# Nanobody substitutions against L-rhamnose 1-dehydrogenase

The target is L-rhamnose 1-dehydrogenase (NAD(P)(+)) from the Terrabacteria group.

Target sequence: MQNVFLKGACIISEFSQRVVMITGGSRGIGGAIARGFGAEGARVVINHFKDDNNAADTAAIIRESGGETLTIDADVADSSQVGAMVAQVIETWGRIDILVCNAGICPFYDFLDISEEIWDRTLDVNLKGVFLVSQAVARHMVERGGGGRIIATSSISSMVGGTQQAHYCASKAGINLLIKSMALSLAPHQITCNAVLPGTVETALNRDALQDAAARIEYERKIPLGRVGQPDDITGAVMFLASQGAQWMTGSLIVIDGGTTSAFQ

Starting nanobody, numbered sequentially: QVKLQESGGGLVQPGESLTLSCAVSVRIDSGVNFGWYRQAPGKQREMVASIEGVVYTDYLDSVKGRFTVSRDNTKNTVKLQMNSLKPEDTAIYYCNANDDDPRPPFRYWGQGTQVTVSS

All structures and outcomes here are computational predictions, not measurements.

## Design 1: P102S+P104M+F106V

Q: Does P102S+P104M+F106V, in CDR3, improve recognition of the target over the starting nanobody?

A: Yes, predicted recognition improves. Ser102 trades proline's packing on target Cys106, Phe108, Gln165 and Tyr168 for a hydrogen bond to target Asn206. Met104 keeps target Tyr219 and adds Asn206 and Leu210, while Val106 extends its packing from target Asn206 to Leu205 and Ala209. Broader coverage of this helix may explain the joint gain. This design becomes the reference, on which further substitutions are made.

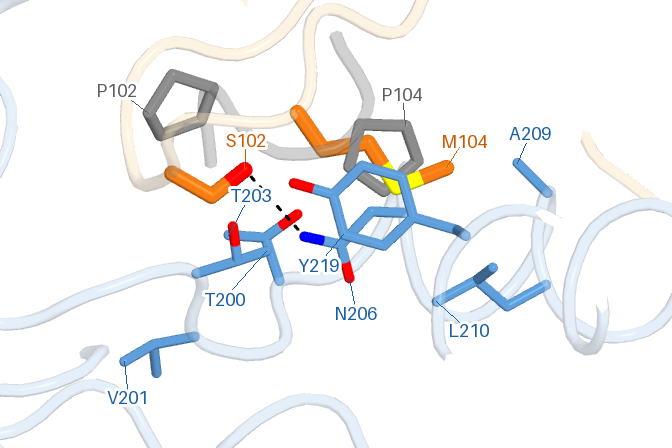
P102S+P104M near target Asn206, Leu210 and Tyr219, with old side chains in gray overlaid on the new pose, new ones orange and target residues blue. Each close-up shows one of several predicted models, with close polar atoms joined by dashes; some don't hold up in repeat predictions, and the text doesn't count them.

## Design 2: D29F+S50N+P105S

Q: Is D29F+S50N+P105S positive, negative or null for affinity?

A: Strongly negative, the prediction suggests. In the reference, binder Asp29's backbone bonds to target Asn54, Ser50 bonds to target Tyr109, and Pro105 rests against target Phe108. The variant cannot be placed reliably, so the cause is unresolved.

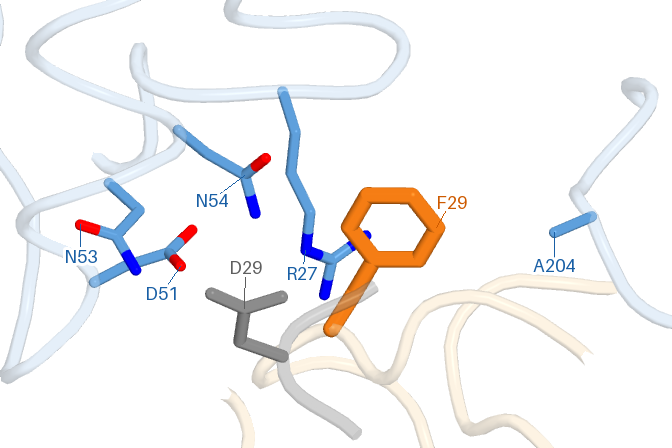
D29F near target Arg27, Asp51 and Asn54.

## Design 3: G31T

Q: Does the G31T variant bind more tightly than the reference?

A: No, it is predicted to bind less tightly. Gly31 in CDR1 only grazes target Arg27, whereas threonine packs against it and forms a hydrogen bond. These added contacts do not explain the decline.

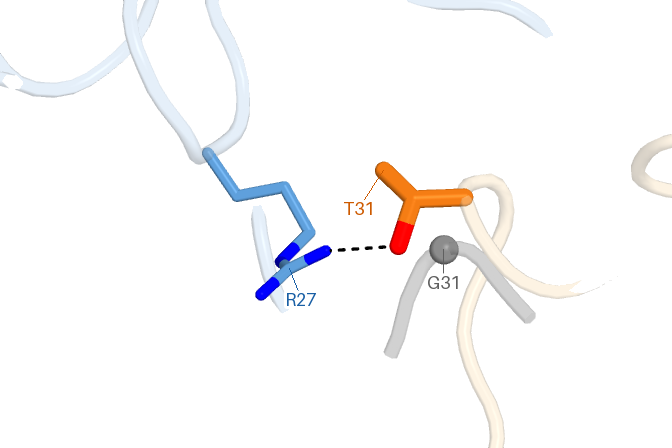
G31T beside target Arg27.

## Design 4: S30Y+R107L+Y108W

Q: Does S30Y+R107L+Y108W make the nanobody a weaker binder?

A: Yes, it is predicted to be much weaker. In the reference, binder Ser30 makes little contact, but Arg107 hydrogen-bonds to target Gln164 and the Phe108 backbone, and binder Tyr108 to target Asp208 and the Ala209 backbone. Removing their polar groups may be costly, though no dependable pose emerges to show it.

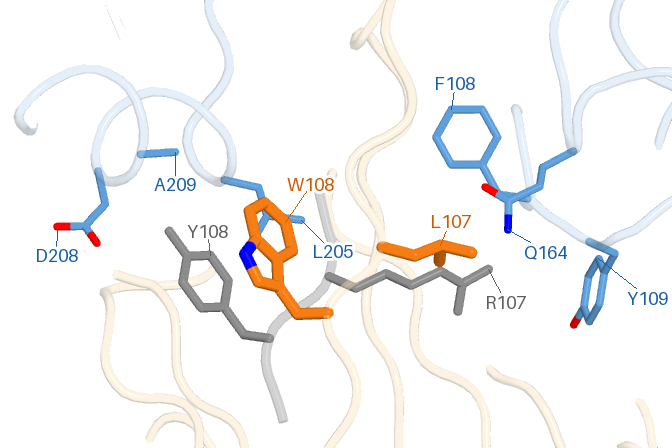
R107L+Y108W near target Phe108, Gln164 and Asp208.

## Design 5: Y56W+D99E+S102Y

Q: Does Y56W+D99E+S102Y strengthen or weaken the complex?

A: It greatly weakens the modelled complex. In the reference, binder Tyr56 contacts target Phe49, Asp75 and Arg121, Asp99 hydrogen-bonds to target Thr203, and Ser102 to target Asn206. Every replacement is larger, so crowding is plausible, but the variant's placement is too uncertain to tell.

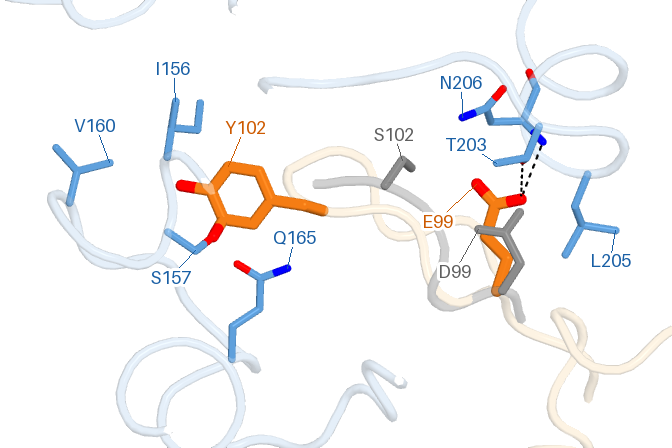
D99E+S102Y near target Gln165, Thr203 and Asn206.

## Design 6: V106Q

Q: Does V106Q confer improved recognition of the target?

A: No, predicted recognition worsens. Gln106 in CDR3 touches target Leu205, Asn206 and Ala209, as valine does, but binder Tyr108 loses its bond to the Ala209 backbone. A polar amide probably suits this largely nonpolar patch less well.

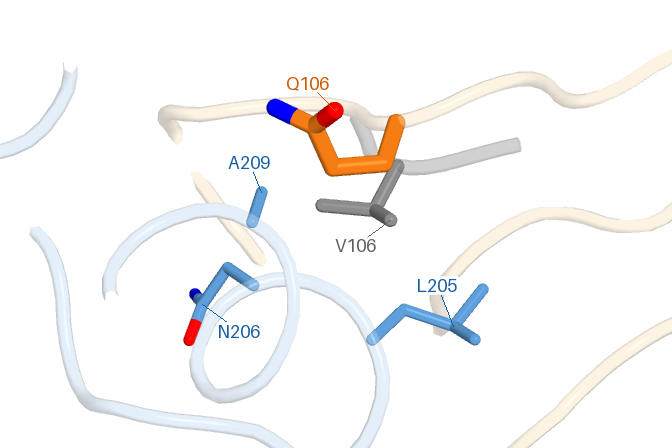
V106Q against target Leu205, Asn206 and Ala209.

## Design 7: V54T+N98Q

Q: Is V54T+N98Q positive, negative or null for affinity?

A: Positive, by prediction. Thr54 in CDR2 retains valine's packing against target Lys50 and adds a hydrogen bond to the target's Phe49 backbone. Gln98 in CDR3 lies against target Phe108, as asparagine does. Threonine's hydroxyl on a valine-like shape may help, although neither substitution is tested alone. Both enter the reference.

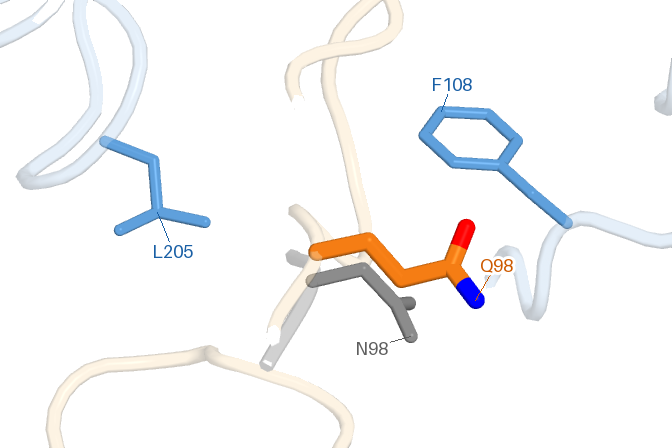
N98Q near target Phe108 and Leu205.

## Design 8: R103I

Q: Does the R103I variant bind more tightly than the reference?

A: No, computed binding is less tight. Arg103 in CDR3 touches target Ile156 and hydrogen-bonds to Ser157 and the Gly161 backbone. Isoleucine keeps Ile156 and adds packing with target Tyr168, Gly199 and Thr200, which apparently does not repay the lost bonds.

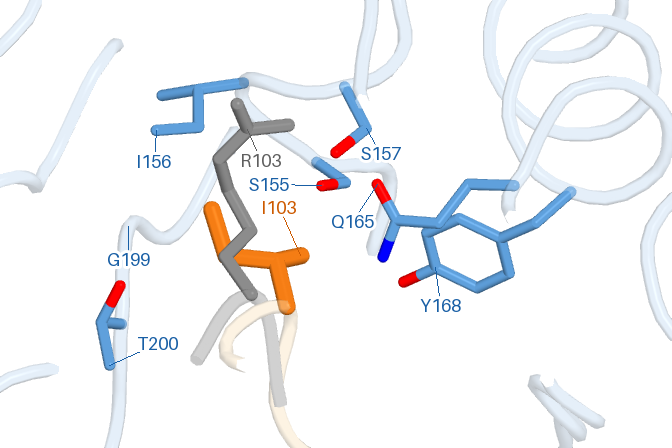
R103I among target Ile156, Ser157, Tyr168 and Thr200.

## Design 9: D99F+S102N

Q: Does D99F+S102N make the nanobody a weaker binder?

A: Yes, weaker binding is expected. Binder Phe99 lies against target Leu205 and Asn206 but lacks aspartate's hydrogen bond to Thr203. Binder Asn102 loses serine's bonds to target Asn206 and Gln165 and makes only glancing contact. Losing these polar anchors probably outweighs the aromatic packing.

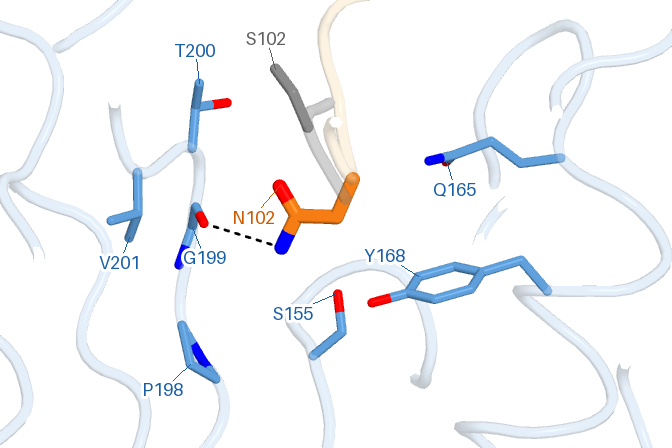
S102N near target Gln165, Tyr168 and Thr200.

## Design 10: S30A+Y56F+R107H

Q: Does S30A+Y56F+R107H strengthen or weaken the complex?

A: It strengthens the modelled complex. Ala30 in CDR1 settles against target Asp51, whereas serine only brushes Arg27 and Ala204. Without its hydroxyl, the ring at binder position 56 shifts from target Phe49 and Val125 to Glu117 and Ile118, keeping Arg121. His107 preserves arginine's bond to target Gln164. The rearranged packing may be responsible, and all three substitutions join the reference.

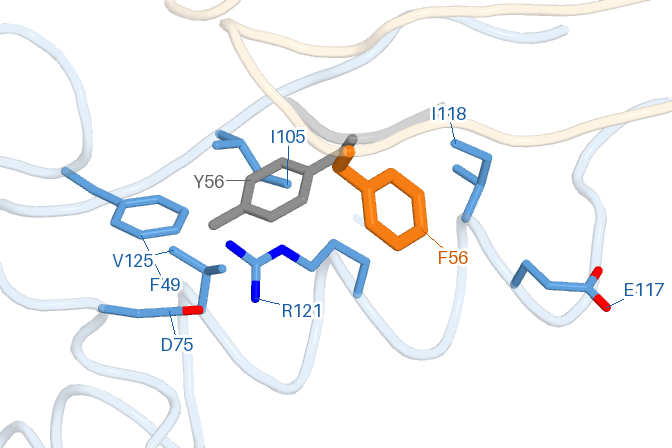
Y56F near target Phe49, Glu117, Ile118 and Arg121.

## Design 11: R103I

Q: Does R103I improve recognition when made on the current reference?

A: Yes, predicted recognition improves. Here binder Arg103 merely rests on target Thr200, without its earlier hydrogen bonds. Isoleucine again packs against target Ile156, Tyr168, Gly199 and Thr200, and its backbone now bonds to Gln165. Unlike in Design 8, there seems to be little to lose by removing arginine, which could explain the reversal. Ile103 is carried forward.

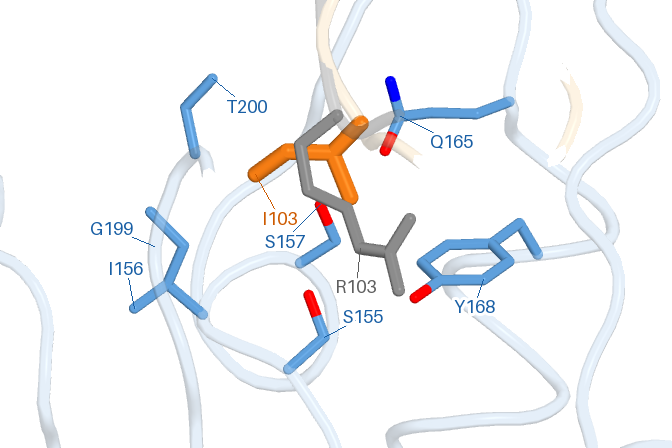
R103I among target Ile156, Gln165, Tyr168 and Thr200.

## Design 12: I28L+D100L+Y108F

Q: Is I28L+D100L+Y108F positive, negative or null for affinity?

A: Negative, by prediction. Binder position 28 makes no lasting contact either way. Leu100 keeps the backbone pairing with target Cys106 and adds packing on Pro107, but loses aspartate's side-chain bond to the Cys106 backbone. Phenylalanine at binder position 108 gives up hydrogen bonds to target Asp208 and the Leu205 and Ala209 backbones. These polar losses are the likely cost.

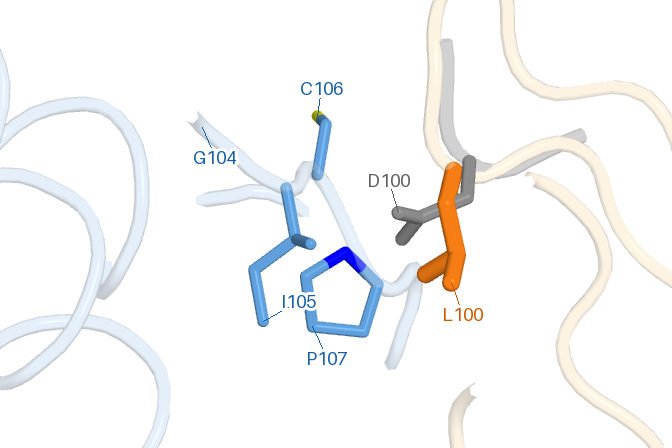
D100L beside target Ile105, Cys106 and Pro107.

## Design 13: S50Y+T54D+D58N

Q: Does the CDR2 variant S50Y+T54D+D58N bind more tightly than the reference?

A: No, it is predicted to bind far less tightly. Tyr50 replaces serine's hydrogen bond to target Tyr109 with packing on Pro107 and Tyr109. Asp54 loses threonine's contact with target Lys50, despite their opposite charges. Asn58 removes a like-charge pairing with target Glu117 but also the bond to Ser115. Together, these losses may loosen CDR2.

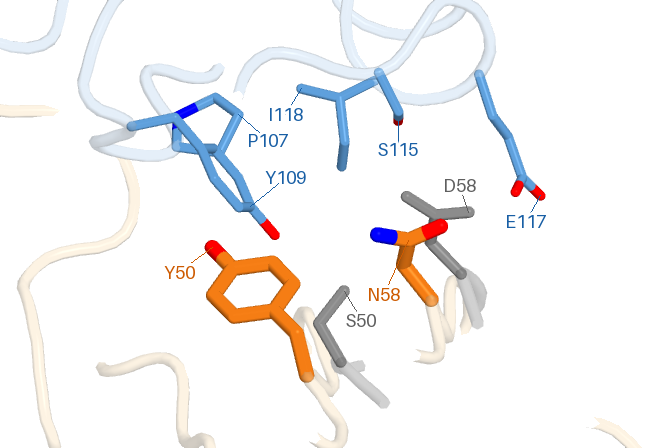
S50Y+D58N near target Tyr109, Ser115 and Glu117.

## Design 14: D58Y+D100M+M104I

Q: Does D58Y+D100M+M104I make the nanobody a weaker binder?

A: Yes, computed binding is much weaker. Binder Tyr58 spreads over target Glu117, Ile118 and Arg121 but loses the Ser115 bond. Met100 covers target Ile105 through Pro107 without aspartate's side-chain bond to the Cys106 backbone. Ile104 keeps target Tyr219 but exchanges Leu210 for Thr200. Extra packing again seems a poor trade for hydrogen bonds.

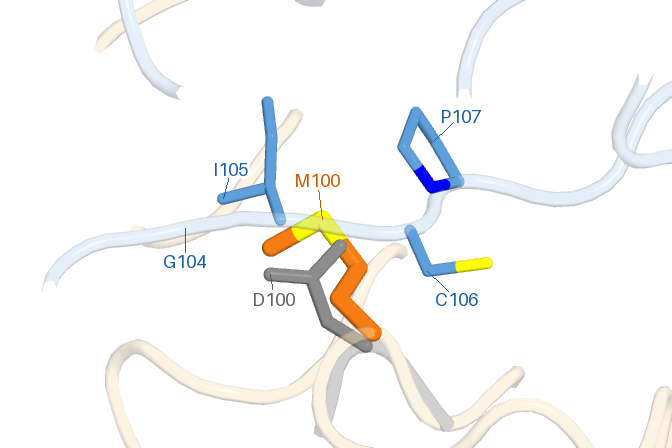
D100M beside target Ile105, Cys106 and Pro107.

## S30A+V54T+Y56F+N98Q+P102S+R103I+P104M+F106V+R107H

Design 11 is the best overall, with a confidently modelled interface and far better predicted binding than the starting nanobody.

Final sequence: QVKLQESGGGLVQPGESLTLSCAVSVRIDAGVNFGWYRQAPGKQREMVASIEGTVFTDYLDSVKGRFTVSRDNTKNTVKLQMNSLKPEDTAIYYCNAQDDDSIMPVHYWGQGTQVTVSS

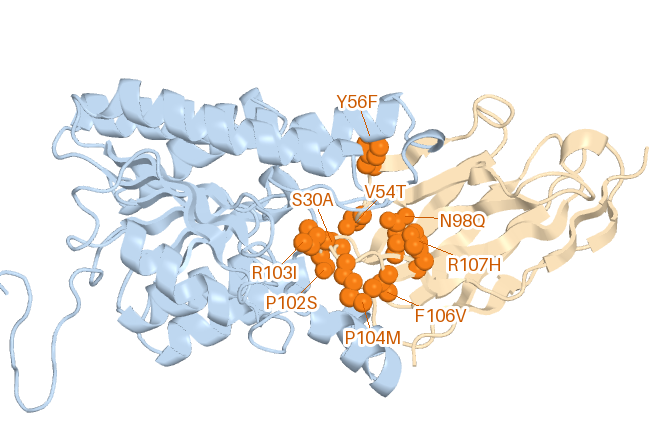
The final complex, with the target pale blue, the binder pale orange and substituted side chains as orange spheres.

## What the predictions favor

CDR3 carries most of the interface. The predictions favor nonpolar side chains at binder Ile103, Met104 and Val106, facing target Ile156 and Tyr168, Leu210 and Tyr219, and Leu205 and Ala209, respectively. Isoleucine helps only in the background where arginine has already lost its hydrogen bonds. In CDR2, Phe56 supplies an aromatic ring against target Ile118 and Arg121.

Around this packing, the favored design keeps hydrogen-bonding side chains: binder Ser50 to target Tyr109, Asp58 to Ser115, Asp99 to Thr203, Asp100 to the Cys106 backbone, Ser102 to Asn206, His107 to Gln164 and Tyr108 to Asp208.

The predictions disfavor exchanging these for bulkier or nonpolar residues, although that evidence comes from combined substitutions. Single substitutions argue against threonine at binder position 31 and glutamine at 106.